# Side-chain substitutions in a minibinder against ImmA

The starting design was a helical minibinder of 79 residues, modelled with its first helix lying against the metallopeptidase ImmA from Bacilli. All structures and outcomes described here were computed, and none was confirmed by experiment.

Target sequence: MIIIYTSRRIKHKSLAVIKEYGTNNVYQICESLGIYILKNNLGQANGFLQFDEPTNQYLIHINENLKYEHFVIAHELGHYYLHKNLNTFKILNCSSALKDKLEHQANLFASELLLTDRMIHDAIPIIREFTQEQVASYFEVPLSAVVDYKFAQPGNTLNSVFNFCNNQLKAFG

Starting design: MRDMSELIRLLITYDINLKAGSKEEAEEIKKKIIKKMKKLAKDPKEKEKILRLLEEFASEMEPPFAEKYKELIEIVKSL

Along the binder's first helix, Ser5 formed hydrogen bonds with target Gln50 and Asp52, while Arg9, Ile12, Thr13 and Ile16 covered a surface that included target Leu42, Ala45, Phe48 and Leu92. Binder Asn17 and Lys19 were hydrogen-bonded to the target backbone. From the second and third helices, Glu25 and Phe57 reached target Gly43 and Phe89, respectively. Each variant was made from, and compared with, the best design up to that point, termed the current lead.

## 1. K19T

Binder Lys19, near the end of the first helix, donated a hydrogen bond to the backbone of target Leu92. Benchmarked against the current lead, the K19T variant ranked lower for predicted binding. No reliable pose emerged, but threonine was probably too short to reach the same carbonyl.

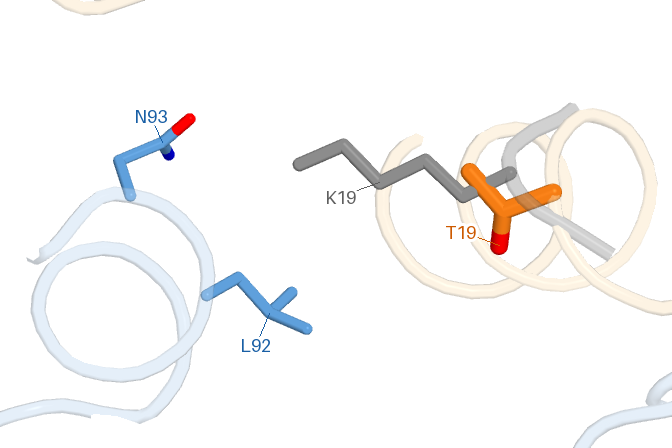
K19T overlaid on the earlier design's pose, with the old side chain in gray, the new one in orange, and target Leu92 and Asn93 in blue. Dashes in these pictures mark polar contacts in a single prediction; the text counts only contacts that most of the models share.

## 2. K19Y

The same lysine, with its bond to target Leu92, was next exchanged for tyrosine. Carrying K19Y, the design was predicted to be a weaker binder than the current lead. Its placement was again uncertain. Since a long, rigid side chain also fell short, lysine's flexibility and terminal amine may both have mattered.

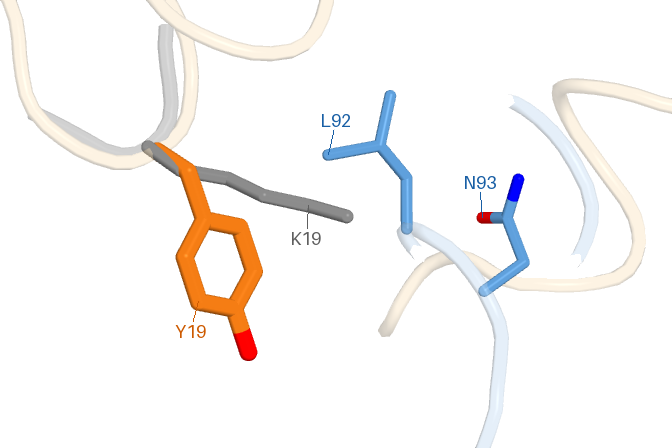
K19Y overlaid on the earlier design's pose, beside target Leu92 and Asn93.

## 3. I12A

Binder Ile12, midway along the first helix, rested against target Phe48 and Thr88. Of the I12A variant and the current lead, the variant was computed to bind more weakly. It could not be positioned with confidence, and trimming the side chain to a methyl group presumably removed hydrophobic packing at the centre of the interface.

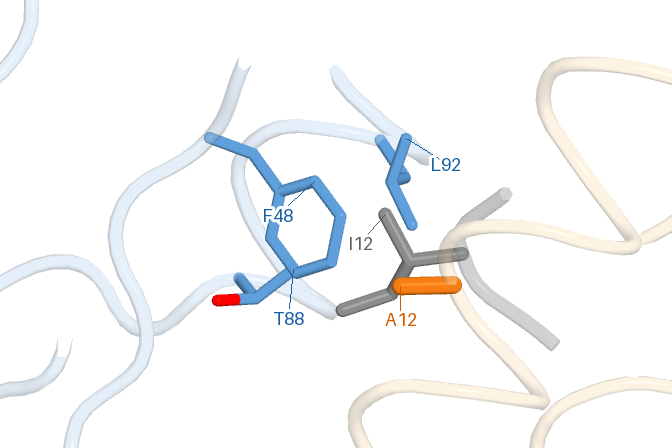
I12A with target Phe48, Thr88 and Leu92.

## 4. T13L

The neighbouring binder residue, Thr13, touched Leu42 in a target loop. Given T13L, the binder was expected to bind less well. No dependable pose was available to explain this, although leucine, which branches farther from the backbone than threonine, may have fitted the space poorly.

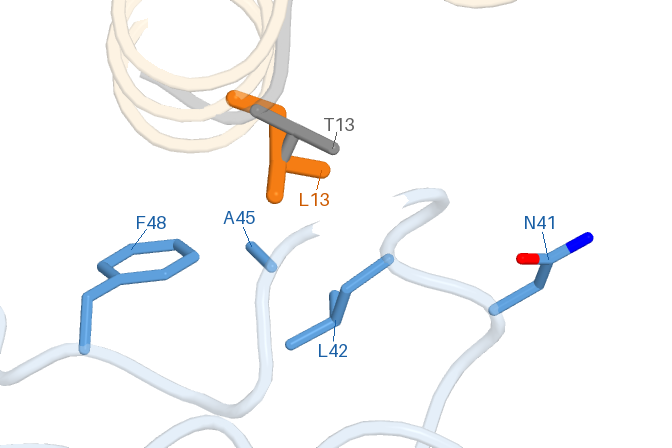
T13L with target Asn41, Leu42, Ala45 and Phe48.

## 5. T13I and E25M

This variant altered both binder Thr13, against target Leu42, and binder Glu25, against target Gly43. With T13I and E25M, the binder was predicted to attach about as firmly as the current lead, which was retained. Ile13 met target Leu42 and Phe48, while Met25 lay along target Asn41, Leu42 and Gly43. Isoleucine shares threonine's branching and may therefore have been tolerated, but opposing effects of the two substitutions could not be excluded.

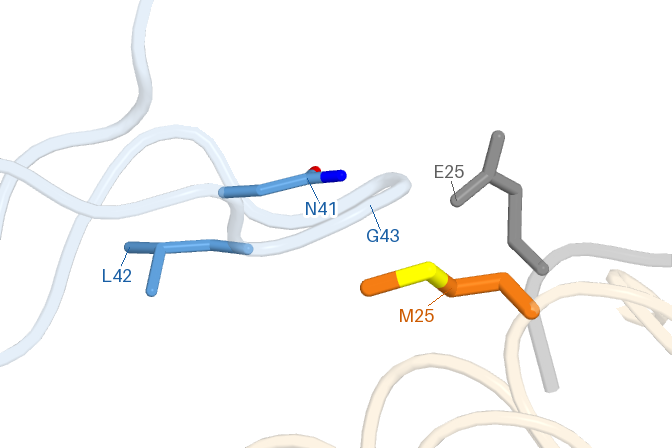
E25M with target Asn41, Leu42 and Gly43.

## 6. R9A

Binder Arg9 extended from the first helix across target Asn40, Phe48 and His61. The R9A substitution greatly enhanced predicted affinity, and the variant became the current lead. Ala9 kept only the contact with target Phe48. A methyl group probably suited this aromatic surface better than a bulky, charged side chain that is costly to withdraw from water.

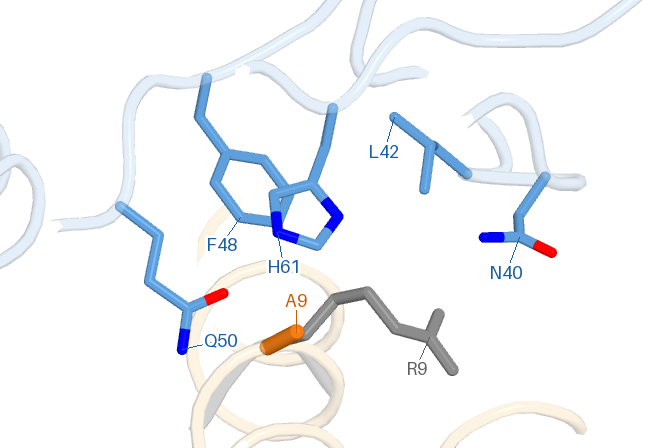
R9A with target Asn40, Leu42, Phe48, Gln50 and His61.

## 7. I16V

In the binder's first helix, Ile16 bridged target Ala45 and Leu92. Set against the current lead, the I16V variant ranked lower for modelled binding. Val16 retained both partners, so the contacts alone did not explain the decline; the smaller side chain perhaps filled the gap less completely.

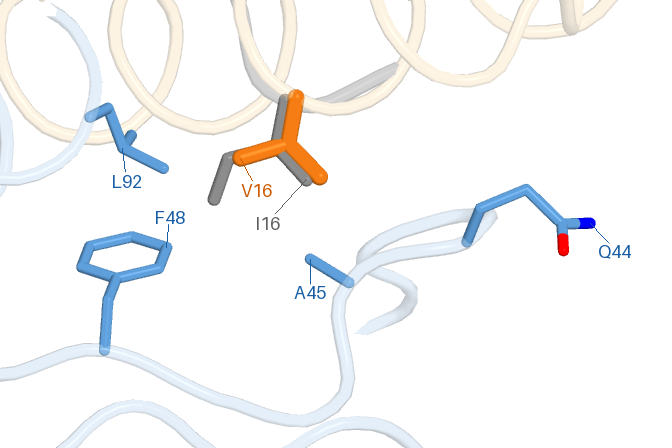
I16V with target Gln44, Ala45, Phe48 and Leu92.

## 8. N17M and F57L

Binder Asn17 was hydrogen-bonded to the backbone of target Leu42 and Gln44 and lay against Gly43, while binder Phe57 contacted target Phe89. Carrying N17M and F57L, the design was predicted to be a far weaker binder than the current lead. Met17 touched target Leu42 without the hydrogen bonds, Leu57 still met target Phe89, and binder Lys19 gained packing against target Leu92. The lost bonds were a plausible cause, although neither substitution was tested alone.

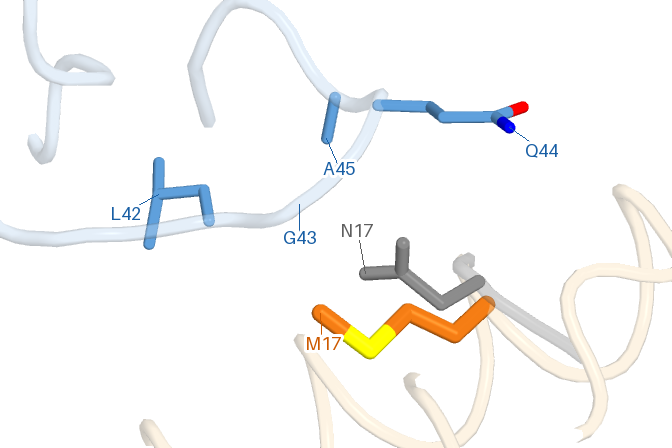
N17M with target Leu42, Gly43, Gln44 and Ala45.

## 9. F65Y

Phe65, in the binder's fourth helix, made no persistent contact with the target. Compared directly, the F65Y variant and the current lead were computed to bind about equally, and the lead was kept. Tyr65 likewise found no stable target partner, so its hydroxyl presumably had little bearing on the interface.

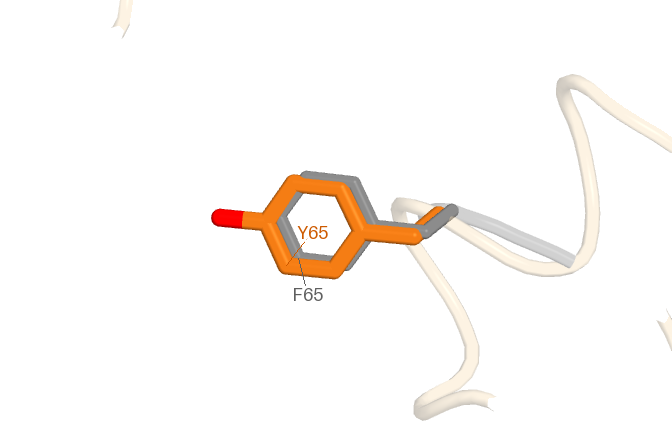
F65Y, with no target residue near enough to be drawn.

## 10. D15L

Binder Asp15, in the first helix, only grazed target Leu92 and Asn93. Once given D15L, the binder was expected to bind better, and this substitution joined R9A in the current lead. Leu15 settled against target Phe89 and Leu92. These nonpolar side chains were probably better matched by leucine than by a carboxylate, which favors contact with water.

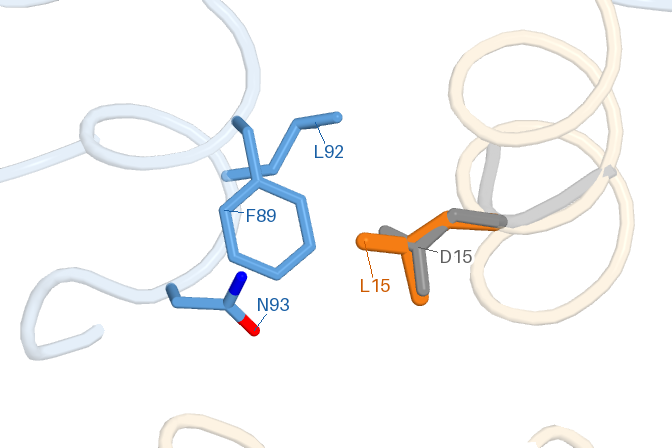
D15L with target Phe89, Leu92 and Asn93.

## 11. A9Q

Binder Ala9 sat against Phe48 in a target strand. The A9Q substitution sharply reduced predicted affinity, even though Gln9 reached target His61 as well as Phe48. Glutamine is uncharged, so its result, taken with that of arginine, suggested that size or polarity was the difficulty here rather than charge alone.

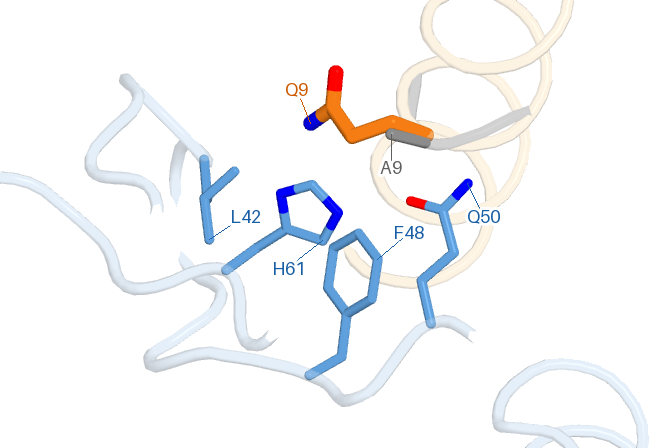
A9Q with target Leu42, Phe48, Gln50 and His61.

## 12. E25H

In the current lead, binder Glu25 touched target Gly43 and formed a hydrogen bond with Gln44. Carrying E25H, the binder was modelled as attaching with similar firmness, and the substitution was not adopted. His25 kept the Gly43 contact but lost the hydrogen bond, which had therefore probably contributed little.

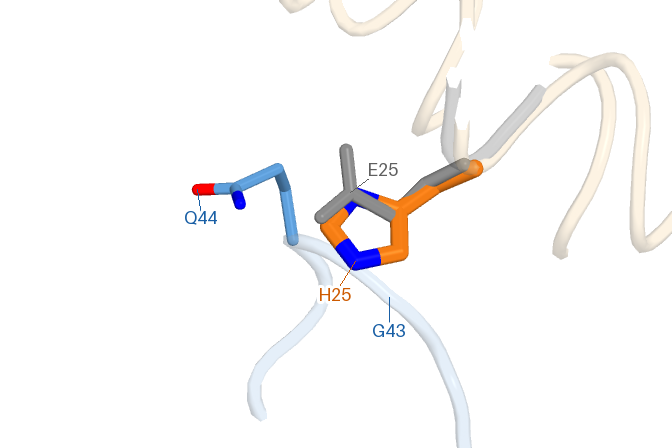
E25H with target Gly43 and Gln44.

## 13. T13W

Binder Thr13, beside target Leu42, was replaced by tryptophan. Relative to the current lead, the T13W variant ranked far lower for predicted binding. Trp13 contacted target Asn41, Leu42 and Phe48 and hydrogen-bonded to the Leu42 backbone, and binder Ile8 and Ile12 also gained contacts. However, binder Ile16 lost target Ala45, and binder Asn17 lost its bonds to target Leu42 and Gln44. The large ring apparently displaced interactions more valuable than those it created.

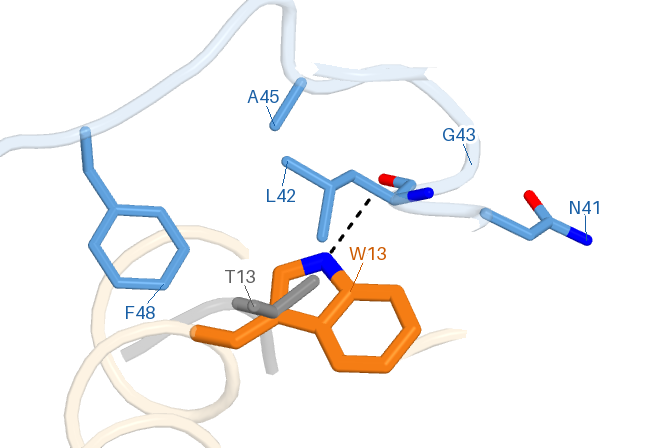
T13W with target Asn41, Leu42, Gly43, Ala45 and Phe48.

## 14. T13H

Histidine then took the place of the same threonine against target Leu42. With T13H, the design was predicted to be a much weaker binder than the current lead. His13 touched target Leu42 and Phe48 and bonded to the Leu42 backbone, while binder Asn17 lost its own bond there. Among other shifts, binder Ile16 again parted from target Ala45. Even this smaller ring seemed to disturb the seating of the helix.

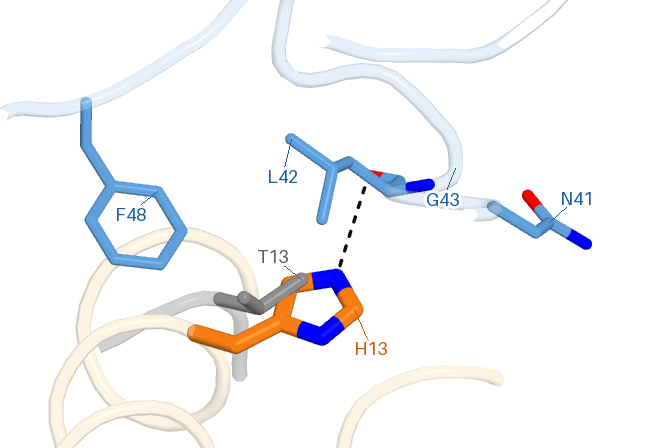
T13H with target Asn41, Leu42, Gly43 and Phe48.

## 15. M1N

Met1, in the binder's N-terminal loop, lay against target Leu38 and His61 in the current lead. Between that design and the M1N variant, the variant was computed to bind more weakly. Asn1 merely brushed target Pro54, suggesting that a short, polar side chain could not replace methionine's packing on the target strands.

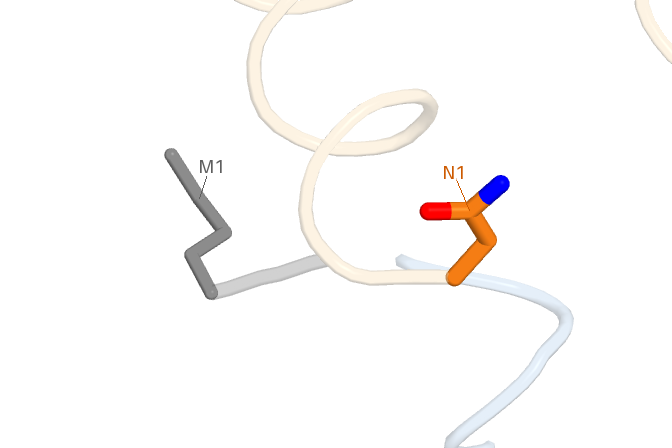
M1N, with the old binder overlaid on the new pose and no target residue close enough to be drawn.

## 16. N17L

Binder Asn17, bonded to the backbone of target Leu42 and Gln44, was now changed on its own. Given N17L, the binder was expected to bind far less well. No trustworthy pose resulted. Leucine resembles asparagine in size but its side chain cannot form hydrogen bonds, so this result, like that of the methionine variant, pointed to a need for the amide.

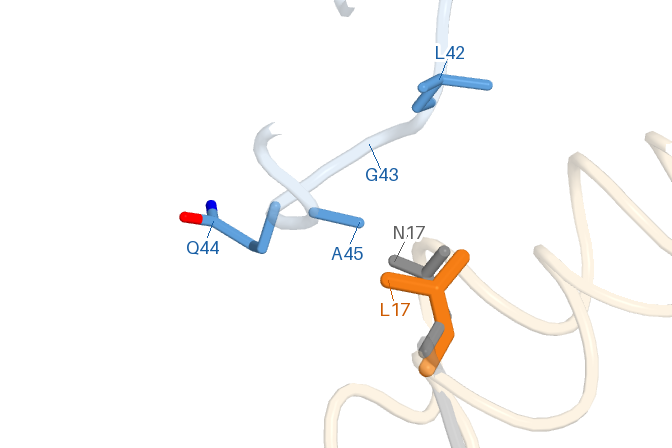
N17L with target Leu42, Gly43, Gln44 and Ala45.

## 17. I29F and F57L

Ile29, in the binder's second helix, had no consistent target contact, whereas binder Phe57 rested on target Phe89. Carrying I29F and F57L, the binder was predicted to attach more firmly, and it became the current lead. Phe29 covered target Asn41, Leu42 and Gly43. Target Phe89 stayed in contact with Leu57, gained binder Ile12 and lost binder Glu60. The new aromatic packing against the loop offered a plausible explanation, but the gain could be assigned only to the pair.

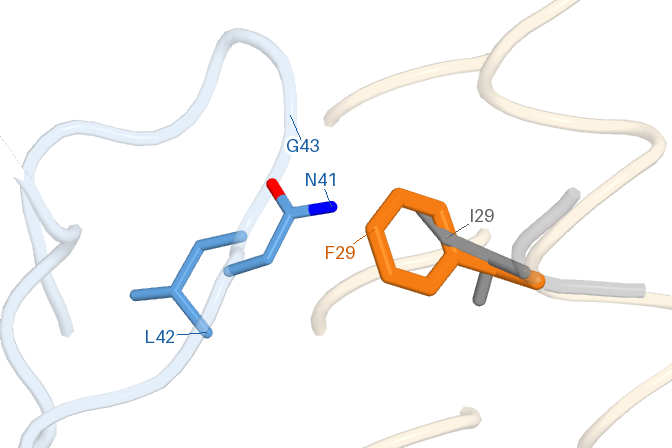
I29F with target Asn41, Leu42 and Gly43.

## The final design and the preferences of the target

The best design overall combined R9A, D15L, I29F and F57L. It ranked far above the starting design for predicted binding, and its interface was modelled with confidence.

Final design: MRDMSELIALLITYLINLKAGSKEEAEEFKKKIIKKMKKLAKDPKEKEKILRLLEELASEMEPPFAEKYKELIEIVKSL

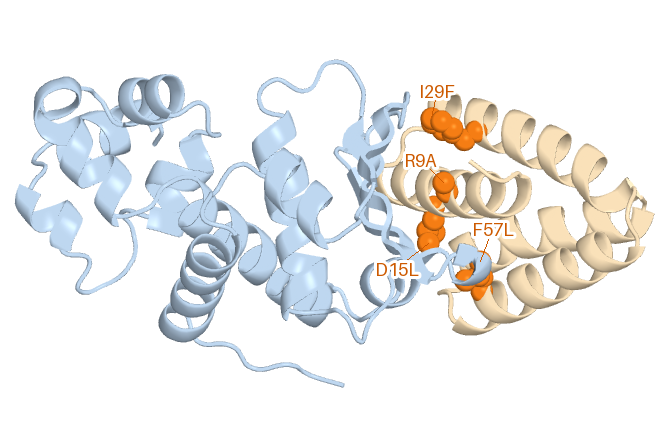
The final complex, with the target in pale blue, the binder in pale orange, and side chains that differ from the start as orange spheres.

The predictions favored a first helix that presented a closely fitted hydrophobic face. Binder Ile12, Leu15 and Ile16 together covered target Ala45, Phe48, Thr88, Phe89 and Leu92, and shortening either isoleucine was unfavorable. Beyond this helix, methionine was preferred to asparagine at binder position 1, and Phe29 with Leu57 was preferred to the original pair.

The polar side chains most clearly favored were binder Asn17 and Lys19, both bonded to the target backbone. Binder Ser5 also bonded to target Gln50 and Asp52, and binder Glu60 formed a salt bridge with target Lys90, but neither was varied. Binder positions 25 and 65 appeared tolerant of the substitutions tried.

The predictions argued against long, polar side chains at binder position 9, where alanine did best, and against leucine or rings at position 13, where a compact, β-branched residue such as threonine was favored. At both sites, extra contacts appeared to matter less than leaving room for the helix to sit against the target.